# Shaping a nanobody against an HTH HARE-type domain

The surface in question belongs to an HTH HARE-type domain-containing protein from Mycoplasmatota. It spans helices and neighbouring strands, and it mixes aromatic, polar and charged side chains. The binder is a 124-residue nanobody.

Target sequence: MTTKTMLDIAIATVSQDPSKEYSFYDIFDKVEEELKDSWVEKFVTPTTTYDKIRETKMGELHRLLTVDKRFEWVPAQNKWVARNI

Starting nanobody: QVQLVESGGGLVQAGDSLRVSCAGSGFTSSIDSMGWFRQAPGKEREFVASIFLSSVTYYADSVRGRFTISRDNAESMMYLQMNSLKPEDTAVYYCAAVKNPAGRPDDEGNYAYWGQGTQVTVSS

Predicted complex (target, then binder):
């Protein structure tokens, strides 16, 4: 049973190996793997497809990465890393 | 080879609206983020707006509520609708793009591809 948030999963993903850098899609794939069943249950309706929900969740992740100080963007590699605080 | 070409700039009066466009070509894969930056004479280039995927948008405070960024992925086009234009909006407007989600939307260093710019002039 998991009650992890998207932020929890994203932090865990970038923190698992401090020598590695992660693309946005590396992080999102882990978030989706853990939360997809919940998103389908909670948000998919006859008028709201999974594809629309997925795009919304990608946007939420993008915003989290750009505002949370525990993530650092590495422009030269087009990757995200954990920032030590 | 990736190319971005802006169009739609021109001379307008304060209070007018104008739409600038960015046509993209030469991409081998879809572009995840696109944005607009502008540079007024004698100033550093500054962030205006960006769009991630098709609908996640970011705006500079100076244009929020007046400018709307949008994107037509099927036609490889991005637009900036500029309403209630002010003389302070006078600048060369540049479109920019990156294939993967970059860093912060307002950081010039995160965009890999740039157009040559289109002049927008707002007279009082």
């Amino acid at each position: 049973m998991t009650t992890k948030t998207m932020l929890d999963i994203a932090i865990a993903t970038v923190s698992q190996d401090p020598s590695k850098e992660y693309s946005f899609y590396d992080i999102f794939d882990k978030v989706e793997e853990e939360l997809k069943d919940s998103w389908v249950e909670k948000f998919v309706t006859p008028t709201t497809t999974y594809d629309k929900i997925r795009e919304t969740k990608m946007g939420e992740l993008h915003r989290l990465l750009t505002v949370d100080k525990r993530f650092e963007w590495v422009p030269a590699q087009n990757k995200w890393v954990a920032r030590n605080i | 080879q990736v190319q971005l070409v802006e169009s739609g700039g021109g001379l307008v009066q304060a209070g007018d609206s104008l739409r600038v466009s960015c046509a993209g070509s030469g991409f081998t894969s879809s572009i995840d983020s696109m944005g607009w930056f502008r540079q007024a004479p004698g100033k550093e280039r500054e962030f205006v707006a960006s769009i991630f995927l098709s609908s996640v948008t970011y705006y500079a405070d100076s244009v929020r509520g007046r400018f709307t960024i949008s994107r037509d992925n099927a036609e490889s086009m991005m637009y900036l609708q500029m309403n209630s234009l002010k003389p302070e909006d006078t600048a060369v407007y540049y479109c920019a793009a990156v294939k993967n989600p970059a860093g912060r939307p307002d950081d010039e260093g995160n965009y890999a591809y740039w157009g040559q710019g289109t002049q927008v002039t707002v007279s009082s």

All structures and binding changes described here are computed, and none is confirmed by measurement. Residues are numbered sequentially along each chain, not by an antibody scheme. Each step makes one or more swaps in the nanobody and compares the result with the running best, initially the starting design, for which the calculation finds no reliable docking position.

## 1. V56L

V56, in the binder's CDR2, has no assignable contacts, and leucine lengthens it by one carbon. The variant underperforms in silico and is dropped. Its placement is also uncertain, so no contact explains the loss.

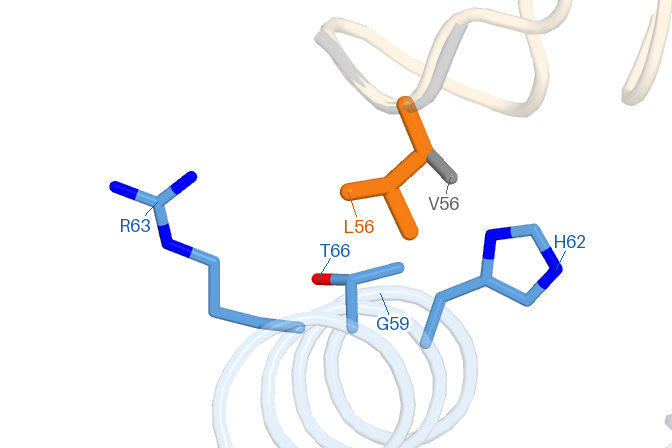
V56L, with the old binder laid onto the new pose, near target G59, H62, R63 and T66; close-ups show the old side chain in gray, the new in orange and target residues in blue. Dashes in these pictures mark polar contacts in a single prediction; the text follows the consensus of the predictions, so the two can differ.

## 2. D32K + R104T

These swaps reverse a charge in CDR1 and remove one in CDR3, at positions with no known partners. Predicted binding is essentially unchanged, and neither is kept. The complex remains ill defined, so the step says little about either position.

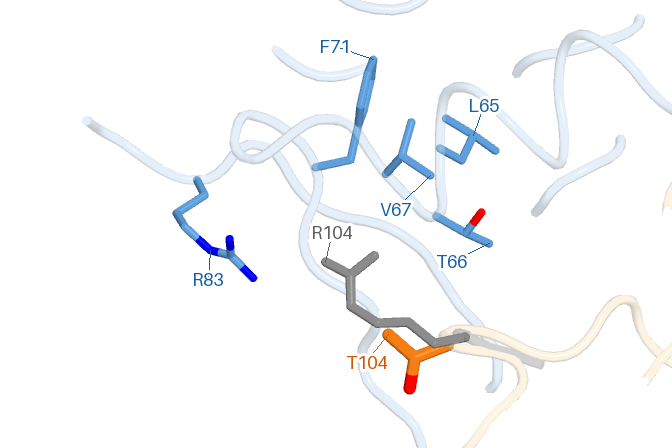
R104T with target L65, T66, V67, F71 and R83.

## 3. A112D

Binder A112, in CDR3, likewise has no established contacts, and aspartate gives it a negative charge. The swap is favored by the calculation and enters the running best. The nanobody now has a defined pose, yet D112 makes no lasting contact with the target. Any benefit is presumably indirect, perhaps through the shape of the loop.

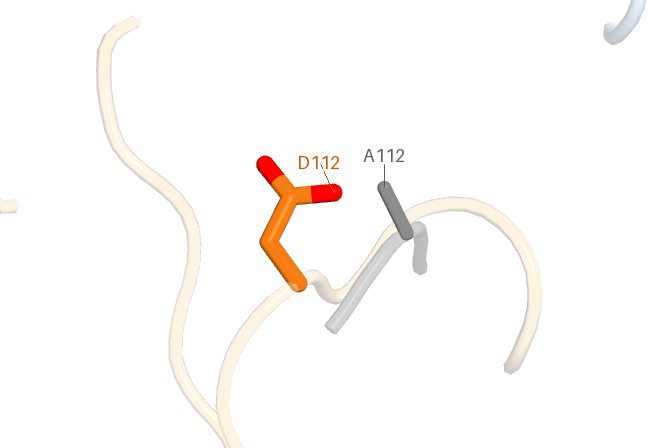
A112D, with no target residue close enough to draw.

## 4. Y58H

Binder Y58, in CDR2, lies against target H62 and R63, hydrogen bonding to H62 and to the R63 backbone. With histidine there, the design is expected to be a much weaker binder, and tyrosine stays. The defined pose is lost. The smaller ring probably cannot provide the same reach and packing along the helix.

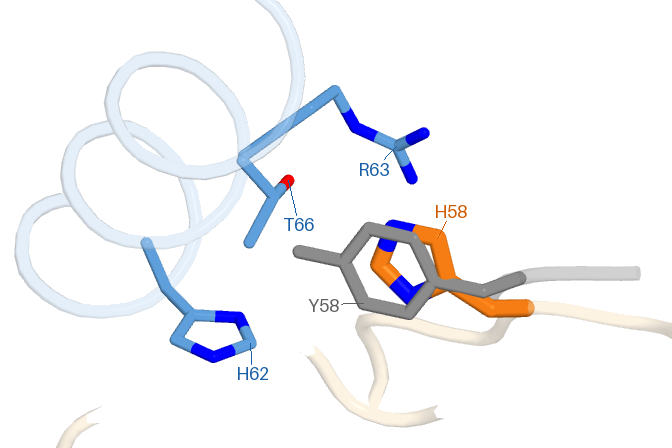
Y58H with target H62, R63 and T66.

## 5. L53Y

Tyrosine replaces binder L53, a CDR2 residue resting against target E55. Predicted binding is reduced, and the swap is discarded. The variant cannot be placed reliably, which may mean that a long, rigid ring does not fit where the branched leucine does.

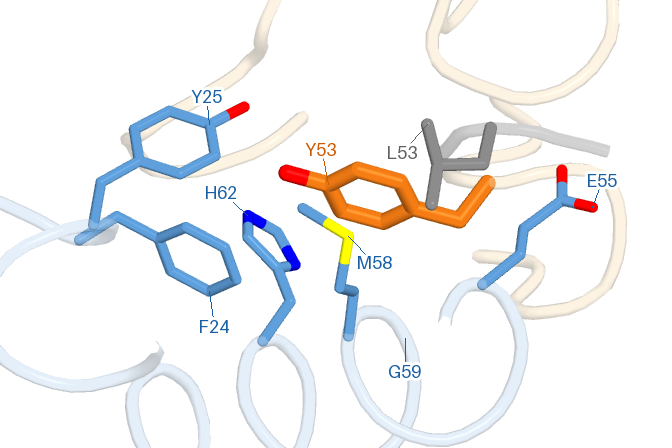
L53Y with target F24, Y25, E55, M58, G59 and H62.

## 6. Y58S

Serine keeps a hydroxyl at binder position 58 but removes the ring that covers target H62 and R63. The calculation strongly disfavors it, so Y58 remains. Again no dependable pose emerges. A hydroxyl so close to the backbone is apparently no substitute for one carried on a large ring.

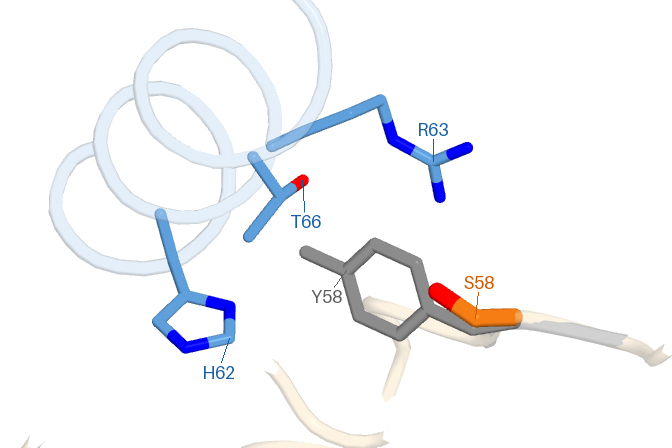
Y58S, superposed on the earlier design's pose, with target H62, R63 and T66.

## 7. R104I

Binder R104, in CDR3, hydrogen bonds to the backbone of target T66 and leans on target W73. Isoleucine performs about equally in silico and is not adopted. It packs against target W73 and W80, but its own backbone-directed bond is gone, as are those from binder Y58 to the target R63 backbone and from binder A102 to target W80. Added nonpolar contact may roughly offset the lost bonds.

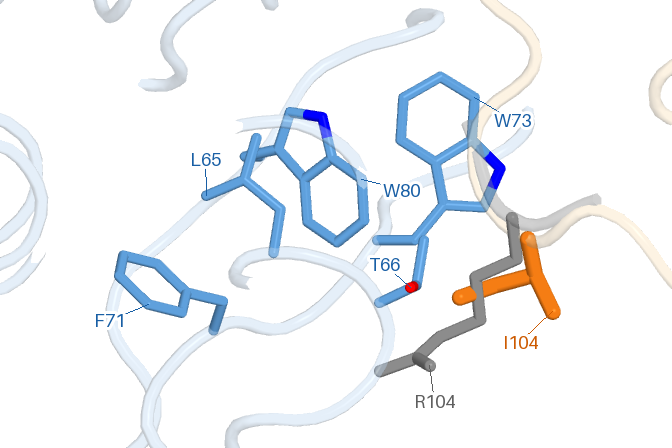
R104I with target L65, T66, F71, W73 and W80.

## 8. A102P

Proline replaces binder A102, a CDR3 residue that touches target F24 and bonds through its backbone to target W80. The calculation shows no clear preference, and alanine stays.

The backbone of P102 bonds to target H62 instead, binder P101 meets target F24 and H62, and the binder S54 backbone bonds to target E55. Meanwhile binder Y58, G103 and R104 each give up a hydrogen bond. The loop seems to settle into a different but comparable arrangement.

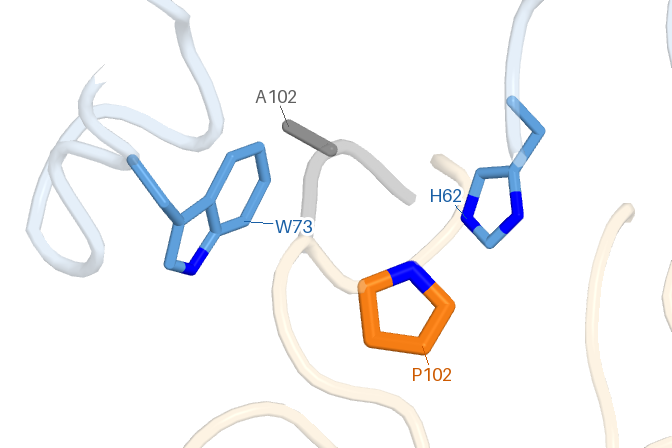
A102P, with the old binder laid onto the new pose, beside target H62 and W73.

## 9. P101I

Binder P101, also in CDR3, has no persistent contact with the target. With isoleucine in its place, the design outperforms by a wide margin in silico and becomes the running best.

I101 packs against target W73 and N78 on the strands, and binder Y58 extends its contact to target T66. The branched hydrocarbon probably covers surface that proline leaves unused. Removing proline's backbone constraint may also help the loop settle.

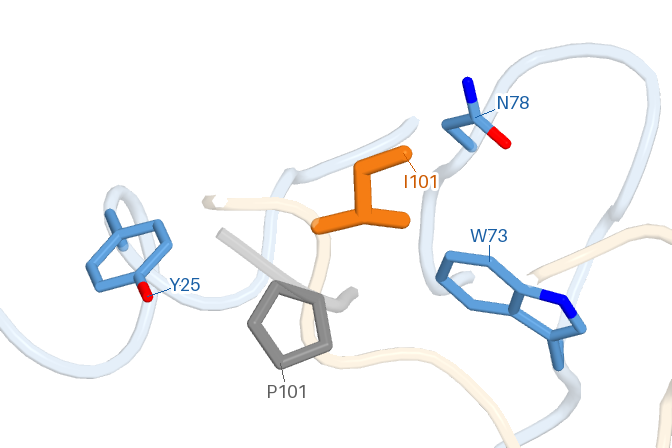
P101I with target Y25, W73 and N78.

## 10. V98A

Binder V98, at the base of CDR3, makes no regular contact with the target. Trimming it to alanine leaves predicted binding about the same, and valine is retained. A98 also stays clear of the target, which fits a position outside the interface.

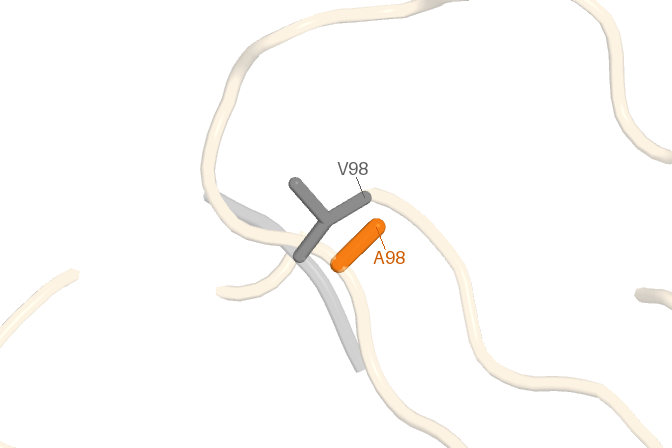
V98A, with no target residue close enough to draw.

## 11. L53F

Binder L53 now touches both E55 and M58 of the target. Phenylalanine here is expected to make a far weaker binder and is set aside. The pose becomes uncertain, as it does with tyrosine. Since both rings are disfavored, their bulk or flat shape is a likelier cause than the tyrosine hydroxyl.

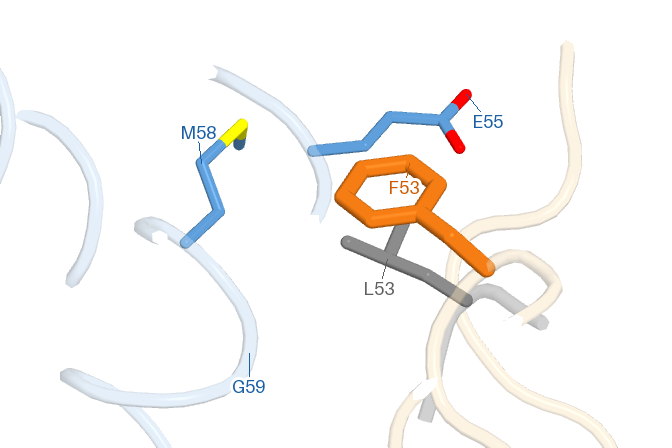
L53F with target E55, M58 and G59.

## 12. S55T + N110S

Binder S55, in CDR2, has no steady partner, while binder N110, in CDR3, rests on target W73. Predicted binding is improved by the pair, and both join the running best.

T55 packs against target E55, and S110 hydrogen bonds to target W73. Binder P105 and D107 gain contact with target H62 and W73 respectively, while binder S54 loses a bond to target E55 and binder R104 leaves target W80. The added methyl and the short polar side chain are both plausible contributors, but neither is tested alone.

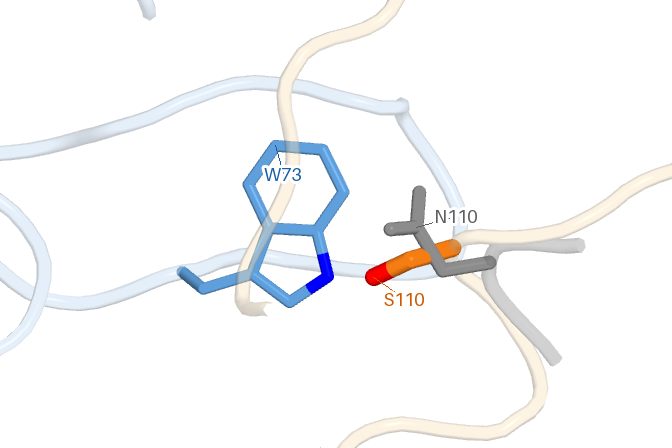
N110S with target W73.

## 13. Y58L

Binder Y58 now packs along target H62, R63 and T66, with hydrogen bonds to the H62 side chain and the backbones of H62 and R63. Leucine underperforms badly in silico and is not kept. No reliable pose survives. Together with histidine and serine, this suggests that the site needs tyrosine's combination of broad packing and long-reaching hydrogen bonding.

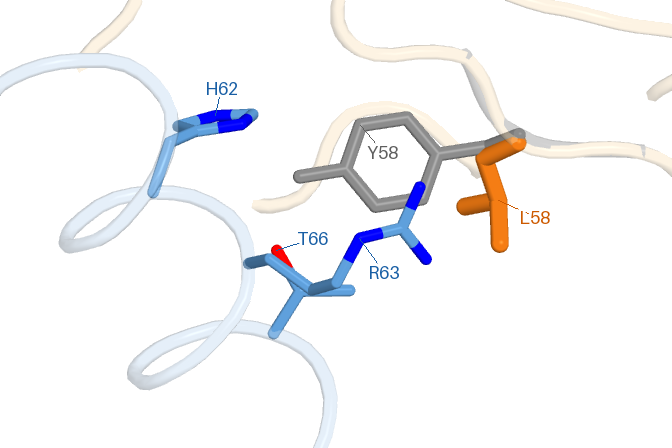
Y58L, superposed on the earlier design's pose, with target H62, R63 and T66.

## 14. R104Q + S110R

Binder R104 bonds to the target T66 backbone and packs on target T66 and W73, while binder S110 bonds to W73. Swapping both sharply reduces predicted binding, and the running best stands.

Q104 only grazes its former partners, and R110 lies against target W73 without the hydrogen bond. Either change could be responsible. Isoleucine's earlier tolerance at 104 suggests that lost packing or the bulk of R110 matters more than the missing charge at 104.

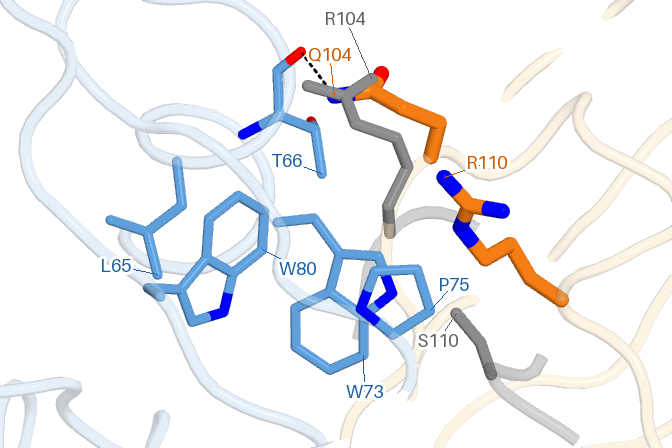
R104Q + S110R with target L65, T66, W73, P75 and W80.

## 15. F52P

Binder F52, in CDR2, sits among target F24, M58, G59 and H62. Proline is heavily disfavored by the calculation and is dropped.

P52 reaches only target H62. Binder I101 shifts from target W73 toward F24 and Y25, and binder T55 and Y58 lose their packing on target E55 and T66 respectively. Removing the ring probably leaves a gap, and proline may also distort CDR2.

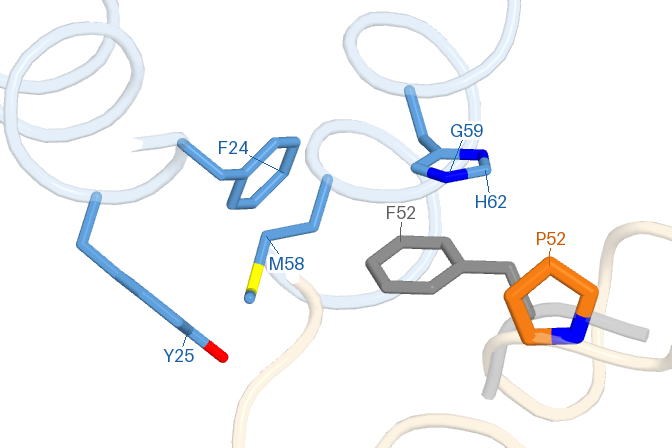
F52P with target F24, Y25, M58, G59 and H62.

## 16. A102E

Glutamate replaces binder A102, which fits against target F24 and Y25 and bonds through its backbone to target W80. The variant is expected to be a much weaker binder, so alanine remains.

E102 keeps the W80 bond and Y25 contact and adds a bond to the target F24 backbone. However, binder I101 moves onto target F24, M58 and H62, binder F52 loses target F24 and M58, and binder D32 loses its bond to target Y25. A long, charged side chain seems to disrupt more here than its new bond repays.

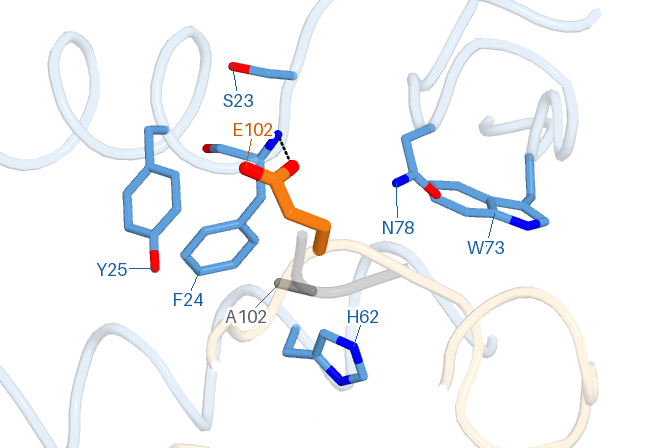
A102E with target S23, F24, Y25, H62, W73 and N78.

## 17. D32I

Binder D32, in CDR1, hydrogen bonds to target Y25, and isoleucine removes both that ability and the charge. The calculation favors the swap, which is carried into the running best.

I32 packs against target Y25. Binder R104 regains target W80, and the hydrogen bond to target W73 passes from binder S110 to D107. Nonpolar contact may suit the tyrosine ring better than a carboxylate, which is costly to withdraw from water.

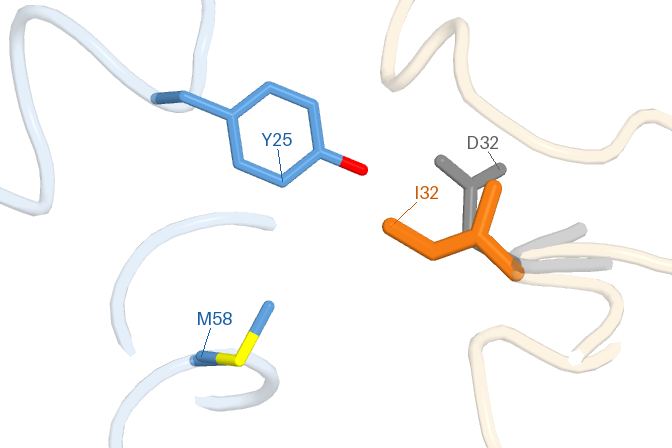
D32I with target Y25 and M58.

## 18. I32Y

Tyrosine replaces binder I32, which rests on target Y25. The design underperforms in silico, and isoleucine stays.

Y32 packs on target Y25 and M58 and hydrogen bonds to Y25, while the bond to target W73 returns from binder D107 to S110. These contacts do not explain the decline, although a compact side chain may simply fit more easily.

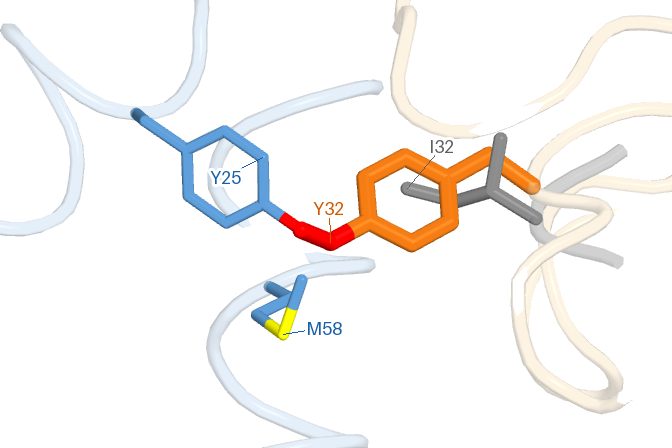
I32Y with target Y25 and M58.

## 19. F52L

Leucine keeps binder position 52 hydrophobic but removes the ring that touches target F24, M58, G59 and H62. Predicted binding falls steeply, and phenylalanine is retained. Like proline, L52 reaches only target H62. The site therefore appears to need a broad ring, and hydrophobicity alone is not enough.

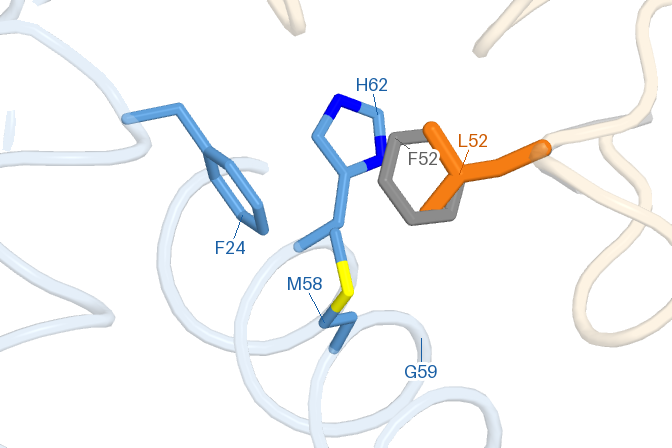
F52L with target F24, M58, G59 and H62.

## The resulting design

The best design overall is that of step 17, carrying D32I + S55T + P101I + N110S + A112D. It is expected to be a far stronger binder than the start, and its interface is modelled with confidence.

Final nanobody: QVQLVESGGGLVQAGDSLRVSCAGSGFTSSIISMGWFRQAPGKEREFVASIFLSTVTYYADSVRGRFTISRDNAESMMYLQMNSLKPEDTAVYYCAAVKNIAGRPDDEGSYDYWGQGTQVTVSS

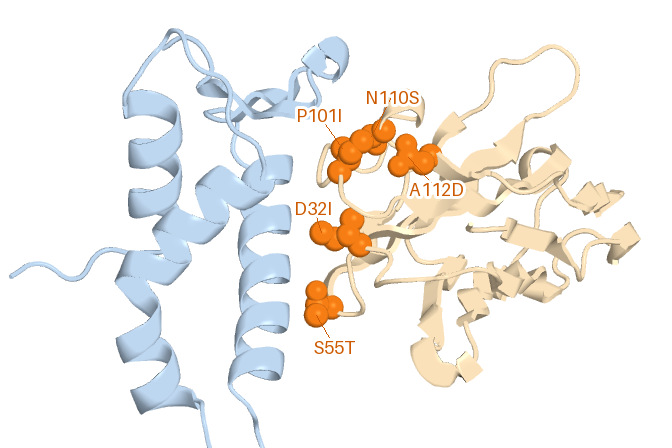
The whole final complex, with the target in pale blue, the binder in pale orange and side chains that differ from the start as orange spheres.

## What this target wants from a binder

On the helices, the predictions favor two aromatic anchors in the binder's CDR2: F52 against target F24, M58, G59 and H62, and Y58 along target H62, R63 and T66. Every smaller replacement tried at either position is strongly disfavored. Between the anchors, leucine suits binder position 53, beside target E55 and M58.

Elsewhere, the predictions favor branched hydrocarbons next to the target's aromatic rings, with binder I101 on target W73 and N78 and binder I32 on target Y25. Binder position 102 accommodates a small residue, whose backbone bonds to target W80, and 104 tolerates arginine or isoleucine against target W73 and W80. Binder T55 and S110 are favored as a pair, and D112 is favored without any steady contact.

The calculations argue against rings at binder position 53, glutamate at 102, tyrosine in place of I32, and R104Q + S110R together. An added hydrogen bond is no guarantee of better predicted binding, especially when it disturbs the packing of the anchors.